# Designing a minibinder against a bacterial DUF91 domain

How does a small helical protein hold a surface that is both oily and charged? On this bacterial DUF91 domain-containing protein, a helix and nearby loops expose tryptophan, methionine and leucine side chains among acidic and basic ones. A binder has to cover the nonpolar patches without stranding the charges beside them. All structures and binding effects here are computed, not measured.

Target sequence: MRVKYEIRRNYPHMIGEDRLVWERFIKEKPGFFDEVEYDVHVGEGMSMPDNWDDKDMKWAKELTQKRIDVIGFRGNEIILVEIKRRVNLATLGQVLGYKFLYEREENLVGKTKSIVIAAVADVDDRDVLGHYDIKLFIA

Starting binder, 76 residues: NSKVIKMINQFAKTMARKVKKAINELKKIKDPEELKRKAFEYREEFEKFEAKEMAKIAKEMKKNGIDPSLLPALLQ

In silico complex, binder last:
């Protein structure tokens, strides 16, 4: 569900240091997005035993799918947002994986952008993200 | 390697048991807000458990000279 891009009282899927990073970004760049969507599920989730019924399989998918922290909407742009305290190589895998899954499921191949918002990133991490066309913001 | 395979099989078995138990508990919840909150708690629990167990399995794979990038395929 799309909501206003603003500081909120509660982010049920974003806690601790990630929440602090996100809130600093909102404060430093008010109006960066028109709207956002939180906790967006993608993928098929984990494999379960074949003998489960359809209702249990549906619940298993709901409970084990990958999740994108934030999807931001800015004009016609759809931007997948990964929020971290510190960027590392695993961050790249998450971003690329989430982009692939989201675009395939929404029929948006080649039509989304990905960004990372972090408190800390080394020069090498910035360079790697830049190579894959992933913009990095320090908040 | 029999230890890595054993760890993968045990992970799959344990995760399936945890997910089934969570599903059975969620079916008992009548209040939509409580259902939503509890489902979120289970999702967080499973995500953390998967990350922790995958790290253990990957470490054991490296110890035995097996490329950890093979792990997703072995879980299928």
């Amino acid at each position: 569900m799309r909501v206003k891009y603003e500081i909120r009282r509660n982010y049920p899927h974003m806690i601790g240091e990630d929440r602090l990073v996100w809130e600093r970004f909102i404060k430093e760049k008010p109006g960066f997005f028109d709207e956002v969507e939180y906790d967006v599920h993608v993928g098929e989730g984990m494999s379960m035993p074949d003998n489960w019924d359809d209702k249990d399989m549906k619940w298993a998918k709901e409970l084990t799918q990958k999740r994108i922290d934030v999807i931001g909407f800015r004009g016609n742009e759809i931007i997948l947002v990964e929020i971290k305290r510190r960027v590392n190589l695993a961050t790249l895998g998450q971003v690329l994986g989430y982009k692939f899954l989201y675009e395939r499921e929404e029929n948006l191949v080649g039509k989304t952008k990905s960004i990372v918002i972090a408190a800390v990133a080394d020069v090498d991490d910035r360079d790697v993200l830049g190579h894959y066309d992933i913009k990095l913001f320090i908040a | 390697n029999s230890k890595v395979i054993k760890m993968i099989n045990q992970f799959a078995k344990t995760m399936a048991r945890k997910v089934k138990k969570a599903i059975n508990e969620l079916k008992k919840i009548k209040d939509p807000e409580e259902l939503k909150r509890k489902a979120f708690e289970y999702r967080e629990e499973f995500e953390k458990f998967e990350a922790k167990e995958m790290a253990k399995i990957a470490k054991e794979m490296k110890k035995n000279g097996i490329d950890p990038s093979l792990l997703p395929a072995l879980l299928q």

Each mutant is built on the best design so far, called the template, and compared with it. Mutations are always in the binder, and target residues are marked as such.

## I23->F + F46->L

I23, in binder helix 1, rests against target D56 and W59. F46, in helix 2, touches target L63. Would these mutations tighten or loosen the grip?

Prediction: Loosen it greatly. The mutant finds no reliable placement. A ring may be too bulky at 23, or leucine may cover target L63 poorly.

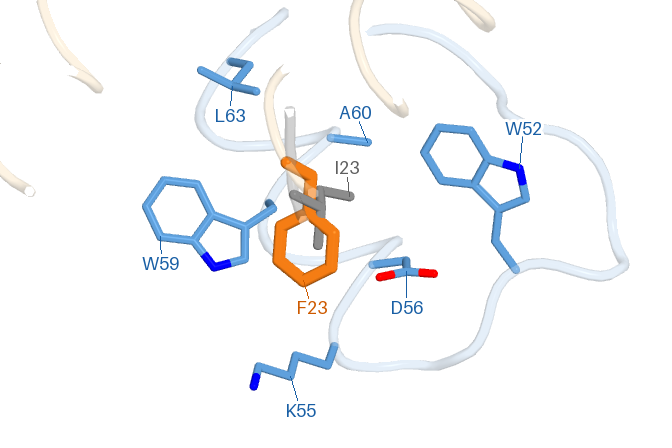
I23->F near target D56, W59 and A60, with the old side chain gray, the new one orange and target residues blue. Throughout, dashed lines are the polar contacts of just the one model drawn; some don't hold up in repeat predictions, and the text doesn't count them.

## K27->R + L35->F

K27 in helix 1 forms a salt bridge with target D56, and L35 in helix 2 touches target W59. Does enlarging both help or hurt?

Prediction: Neither. Both new side chains lie against target W59, which may offset the lost bridge. The template stays.

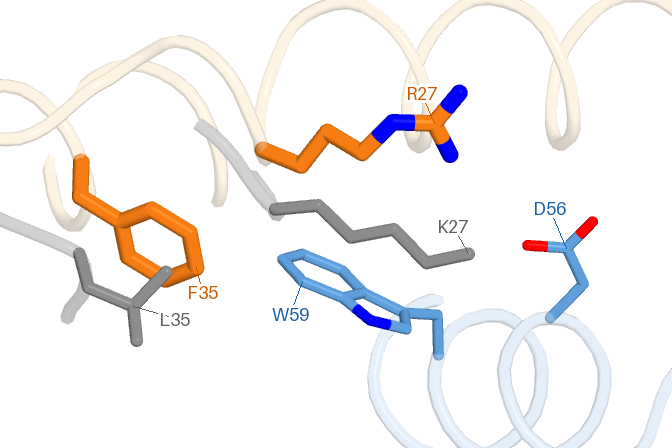
K27->R and L35->F beside target D56 and W59.

## A16->M + V19->I + Q76->K

In helix 1, A16 meets target P49, and V19 nestles among target M48, W52 and A60. The terminal Q76 grazes target S47. Is this set likely to hurt the interaction?

Prediction: Yes, it likely does. M16 and I19 keep the old partners, and I19 adds target T64, while K76 makes no lasting contact. E50 leaves target M46, so the added bulk may shift the binder.

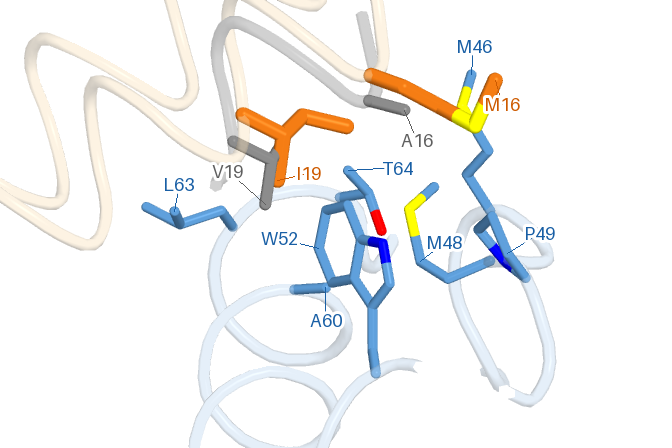
V19->I and A16->M among target M48, P49, W52 and A60.

## M15->L + A16->G + I23->V

Along helix 1, M15 touches target M46, A16 target P49, and I23 target D56 and W59. Up, down, or flat: binding after these mutations?

Prediction: Far down, with no dependable binding mode. Shorter side chains probably leave gaps, and glycine may weaken the helix.

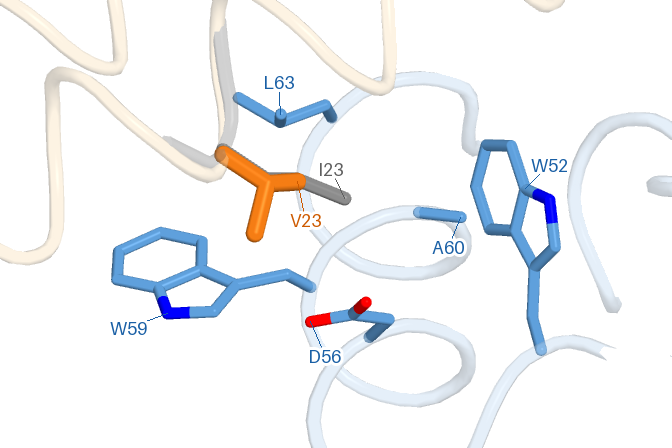
I23->V, overlaid on the template's pose, near target D56, W59 and A60.

## A39->K + R43->M

In helix 2, A39 only brushes target W59 and L63. R43 pairs with target E62 and touches target L63, but lies near the like-charged target R67. Would this pair tighten or loosen the grip?

Prediction: Tighten it. K39 leans on target W59 and takes over the bridge to target E62. M43 fits against target H41, E62, L63 and R67. The likely benefit is keeping an ion pair while removing a repulsion. This mutant becomes the template.

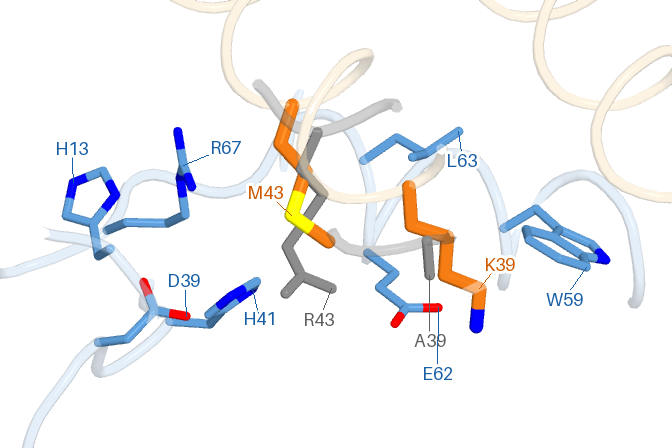
R43->M and A39->K with target H41, W59, E62, L63 and R67.

## K20->E + F40->H + E47->K

K20 in helix 1 lies on target W52 and bridges to target D56. In helix 2, F40 touches target H13, and E47 pairs with target R67. Do these mutations help or hurt?

Prediction: They hurt badly, leaving the complex without a credible arrangement. Both charge reversals probably turn attraction into repulsion, and the part played by H40 is unclear.

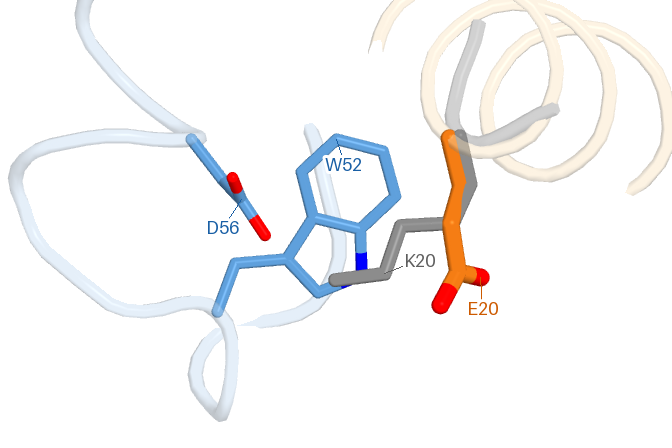
K20->E, overlaid on the template's pose, beside target W52 and D56.

## M15->F + E44->D + E50->H

M15 touches target M46. In helix 2, E44 pairs with target R67, while E50 touches target M46 and pairs with target K66. Are these changes likely to harm the interaction?

Prediction: No, they should help. F15 spans target M46, M48 and T64, and D44 keeps its bridge. H50 stays on target M46 but gives up the ion pair, and F40 gains target P12 and D39. Broader nonpolar coverage may explain the gain, though no mutation is tested alone. This is the new template.

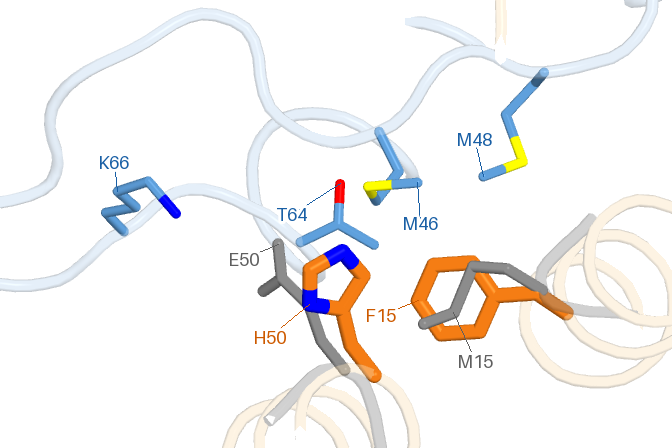
M15->F and E50->H near target M46, M48, T64 and K66.

## L35->F + M43->F + D44->E

L35 now just skims target W59. M43 sits against target H41, E62, L63 and R67, and D44 bridges to that arginine. Is binding up, down, or flat?

Prediction: Sharply down. F35 reaches target W59, but F43 keeps only target R67, and both E44 and E47 lack bridges to it. Since F35 and E44 were tolerated earlier, the rigid ring at 43 is the main suspect.

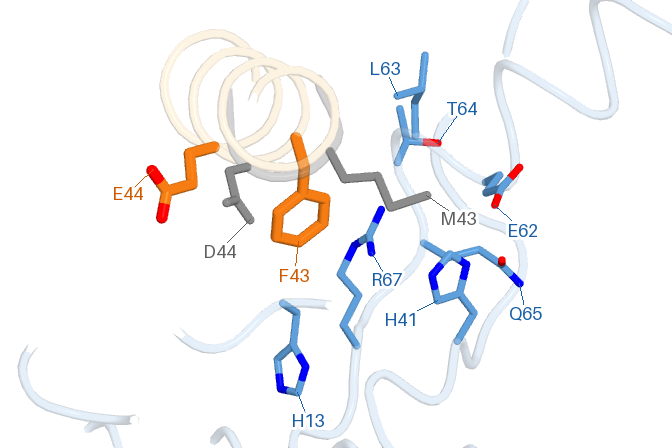
M43->F and D44->E near target H41, E62, L63 and R67.

## F40->N + A58->K + D67->S

F40 covers target P12 and D39. A58 in helix 2 and D67 in a loop have no regular target partner. Would the grip tighten or loosen?

Prediction: Neither, likely. N40 makes only glancing contacts, and K58 and S67 stay unengaged. The ring at 40 seems dispensable in this combination. The template is unchanged.

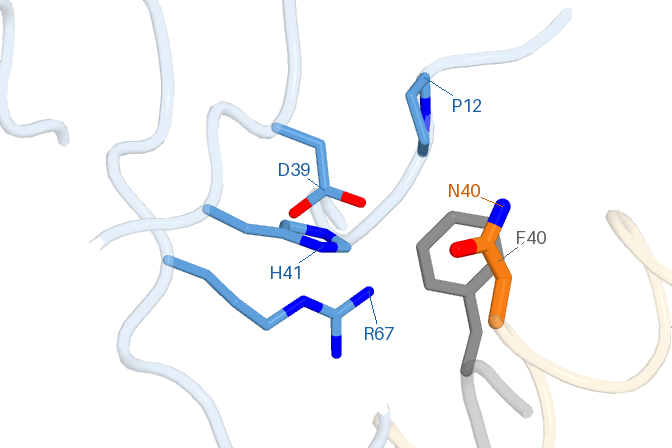
F40->N beside target P12, D39, H41 and R67.

## F11->L + L26->Y

In helix 1, F11 touches target M46, and L26 lies across target W59 and L63. Does this pair help or hurt?

Prediction: It hurts a great deal. L11 loses the target, Y26 keeps only target W59, and K39 slips off that tryptophan. Leucine may be too short at 11, and tyrosine too large at 26.

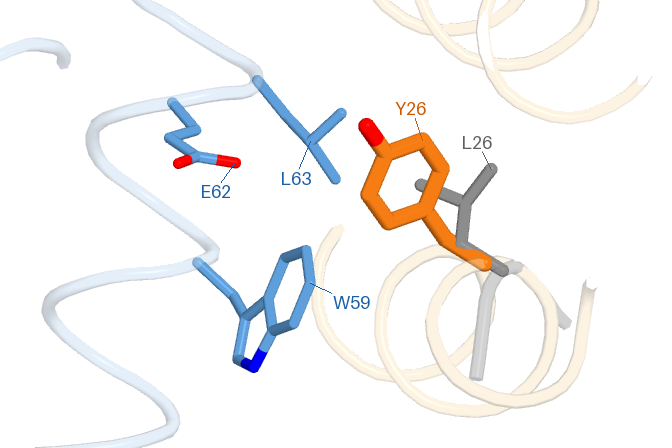
L26->Y near target W59, E62 and L63.

## F15->Q + A16->P

F15 spans target M46, M48 and T64, and A16 meets target P49. Is the interaction likely to suffer?

Prediction: No, it probably stays about the same. Q15 keeps only target M46, which F11 leaves, but P16 touches target M48, P49 and W52. Proline's wider contact may make up for the lost ring. The template stands.

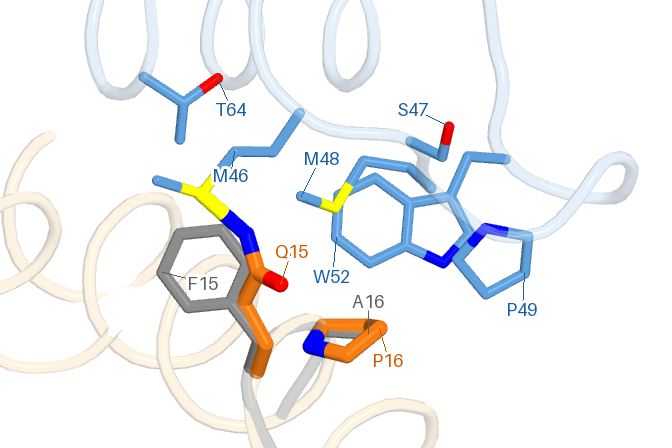
A16->P and F15->Q among target M46, M48, P49 and W52.

## K20->I + M43->Q

K20 touches target W52 and pairs with target D56, while M43 lies among target H41, E62, L63 and R67. Does binding go up, down, or stay flat?

Prediction: Down. I20 touches both old partners but cannot form the bridge. Q43 hydrogen-bonds to target R67 and the backbone of target E62. These bonds may not repay the lost ion pair and the cost of stripping water from an amide.

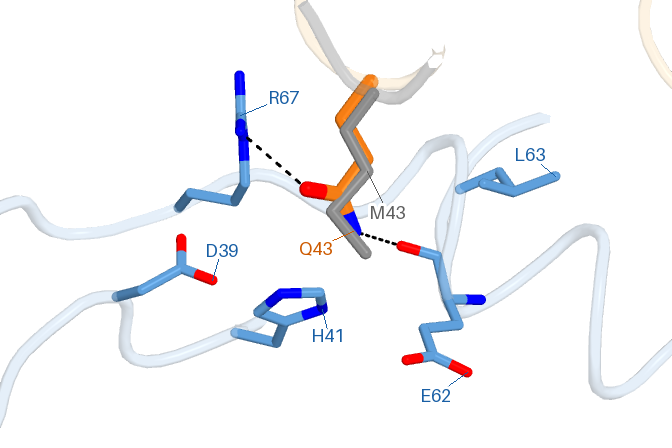
M43->Q with target H41, E62, L63 and R67.

## V19->M + K20->A + M43->Q

V19 sits among target M48, W52 and A60, K20 bridges to target D56, and M43 adjoins target L63 and R67. Would this combination tighten or loosen the grip?

Prediction: Loosen it considerably. M19 extends to target L63, A20 keeps only target W52, and Q43 again forms hydrogen bonds. I23 leaves target A60 and D44 loses its bridge, suggesting that the longer residue at 19 may displace the binder.

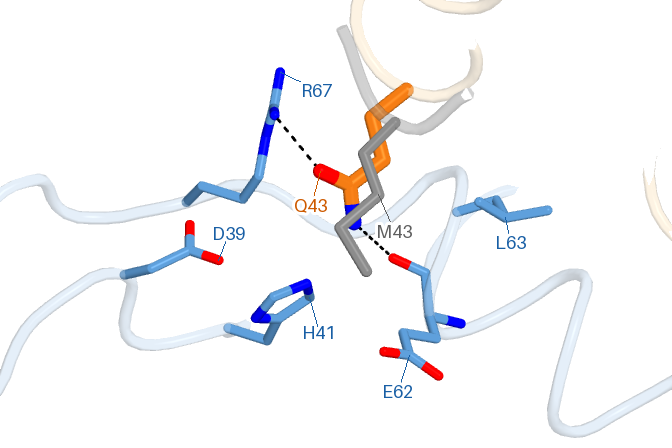
M43->Q beside target D39, H41, E62 and R67.

## A16->V + K39->H

A16 touches target P49, and K39 rests on target W59 while pairing with target E62. Do the replacements help or hurt?

Prediction: They hurt. V16 adds target M48 and W52, while F15 loses target M48. H39 touches target W59, E62 and L63 without a salt bridge. Mostly uncharged, histidine is probably a poor substitute for lysine here.

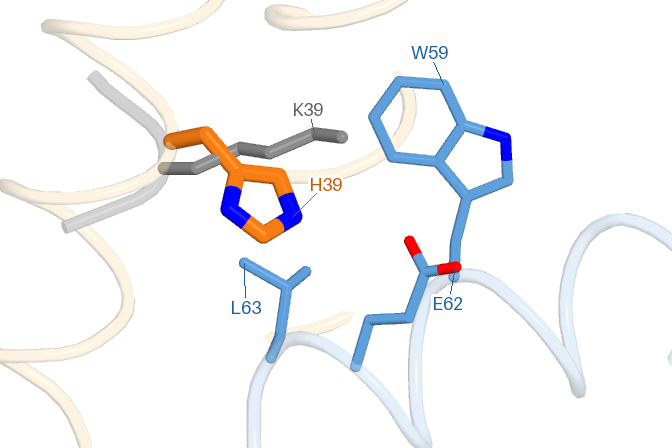
K39->H against target W59, E62 and L63.

## F40->L + Y42->F + D44->Y

In helix 2, F40 covers target P12 and D39, Y42 grazes target L63, and D44 pairs with target R67. Is this set likely to weaken the interaction?

Prediction: Yes, it likely is. L40 keeps only target P12, F42 remains marginal, and Y44 trades the bridge for contact with target I15. Because position 40 tolerated asparagine, the lost charge is the likelier cause.

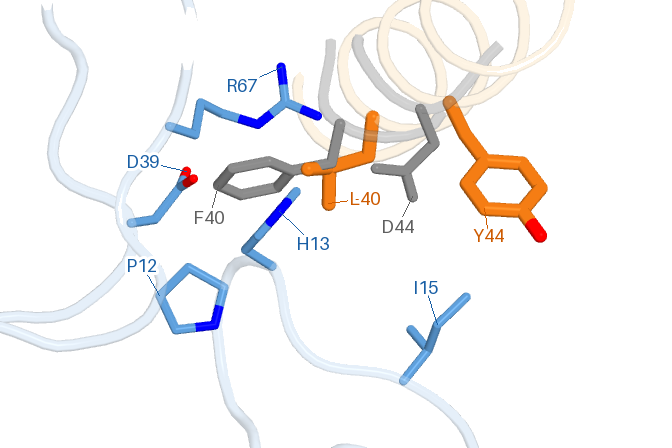
F40->L and D44->Y near target P12, I15, D39 and R67.

## I23->F + M43->L

I23 rests on target D56, W59 and A60, and M43 on target H41, E62, L63 and R67. Up, down, or flat for binding?

Prediction: Steeply down, with no trustworthy placement. Both mutants carrying F23 end this way, which points to crowding there, but the effect of L43 cannot be separated.

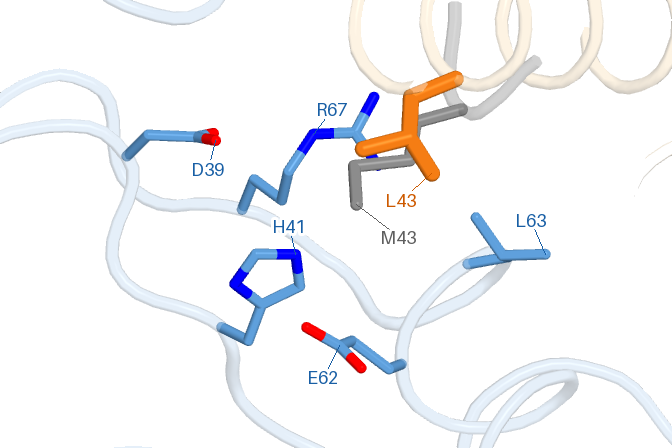
M43->L near target H41, E62, L63 and R67.

## What this target wants

The best design carries M15->F + A39->K + R43->M + E44->D + E50->H. It is predicted to bind far better than the start, with a confidently modelled interface.

Final binder: NSKVIKMINQFAKTFARKVKKAINELKKIKDPEELKRKKFEYMDEFEKFHAKEMAKIAKEMKKNGIDPSLLPALLQ

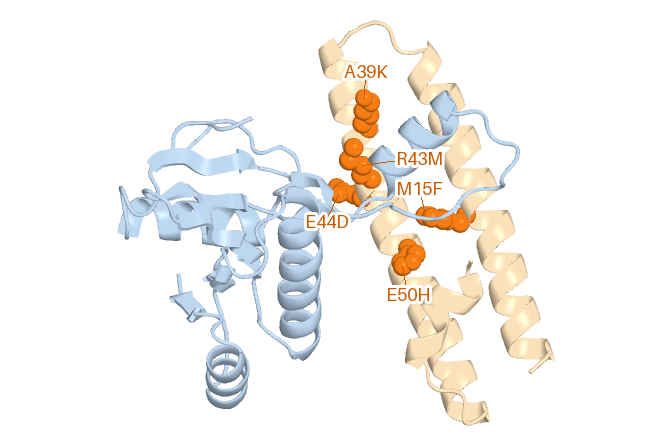
The final complex, with the target pale blue, the binder pale orange and the changed side chains as orange spheres.

The predictions favor a closely fitted nonpolar face on binder helix 1. V19, I23 and L26 supply aliphatic side chains against target W52, W59, A60 and L63, while F11 and F15 cover the methionine-bearing target loop. The ring at 15 appears replaceable when proline occupies 16.

Around that face, they favor complementary charges: binder K20 for target D56, K39 for target E62, and acids at 44 and 47 for target R67. At binder position 43, flexible, neutral methionine fares best, with F46 nearby on target L63. Positions 27, 35 and 40 appear more forgiving.

Since mutations always come in groups, the warnings are inferences. The predictions argue against extra bulk at binder 19 and 26, resizing I23, a ring or positive charge at 43, and removing or reversing the charges at 20, 39, 44 and 47.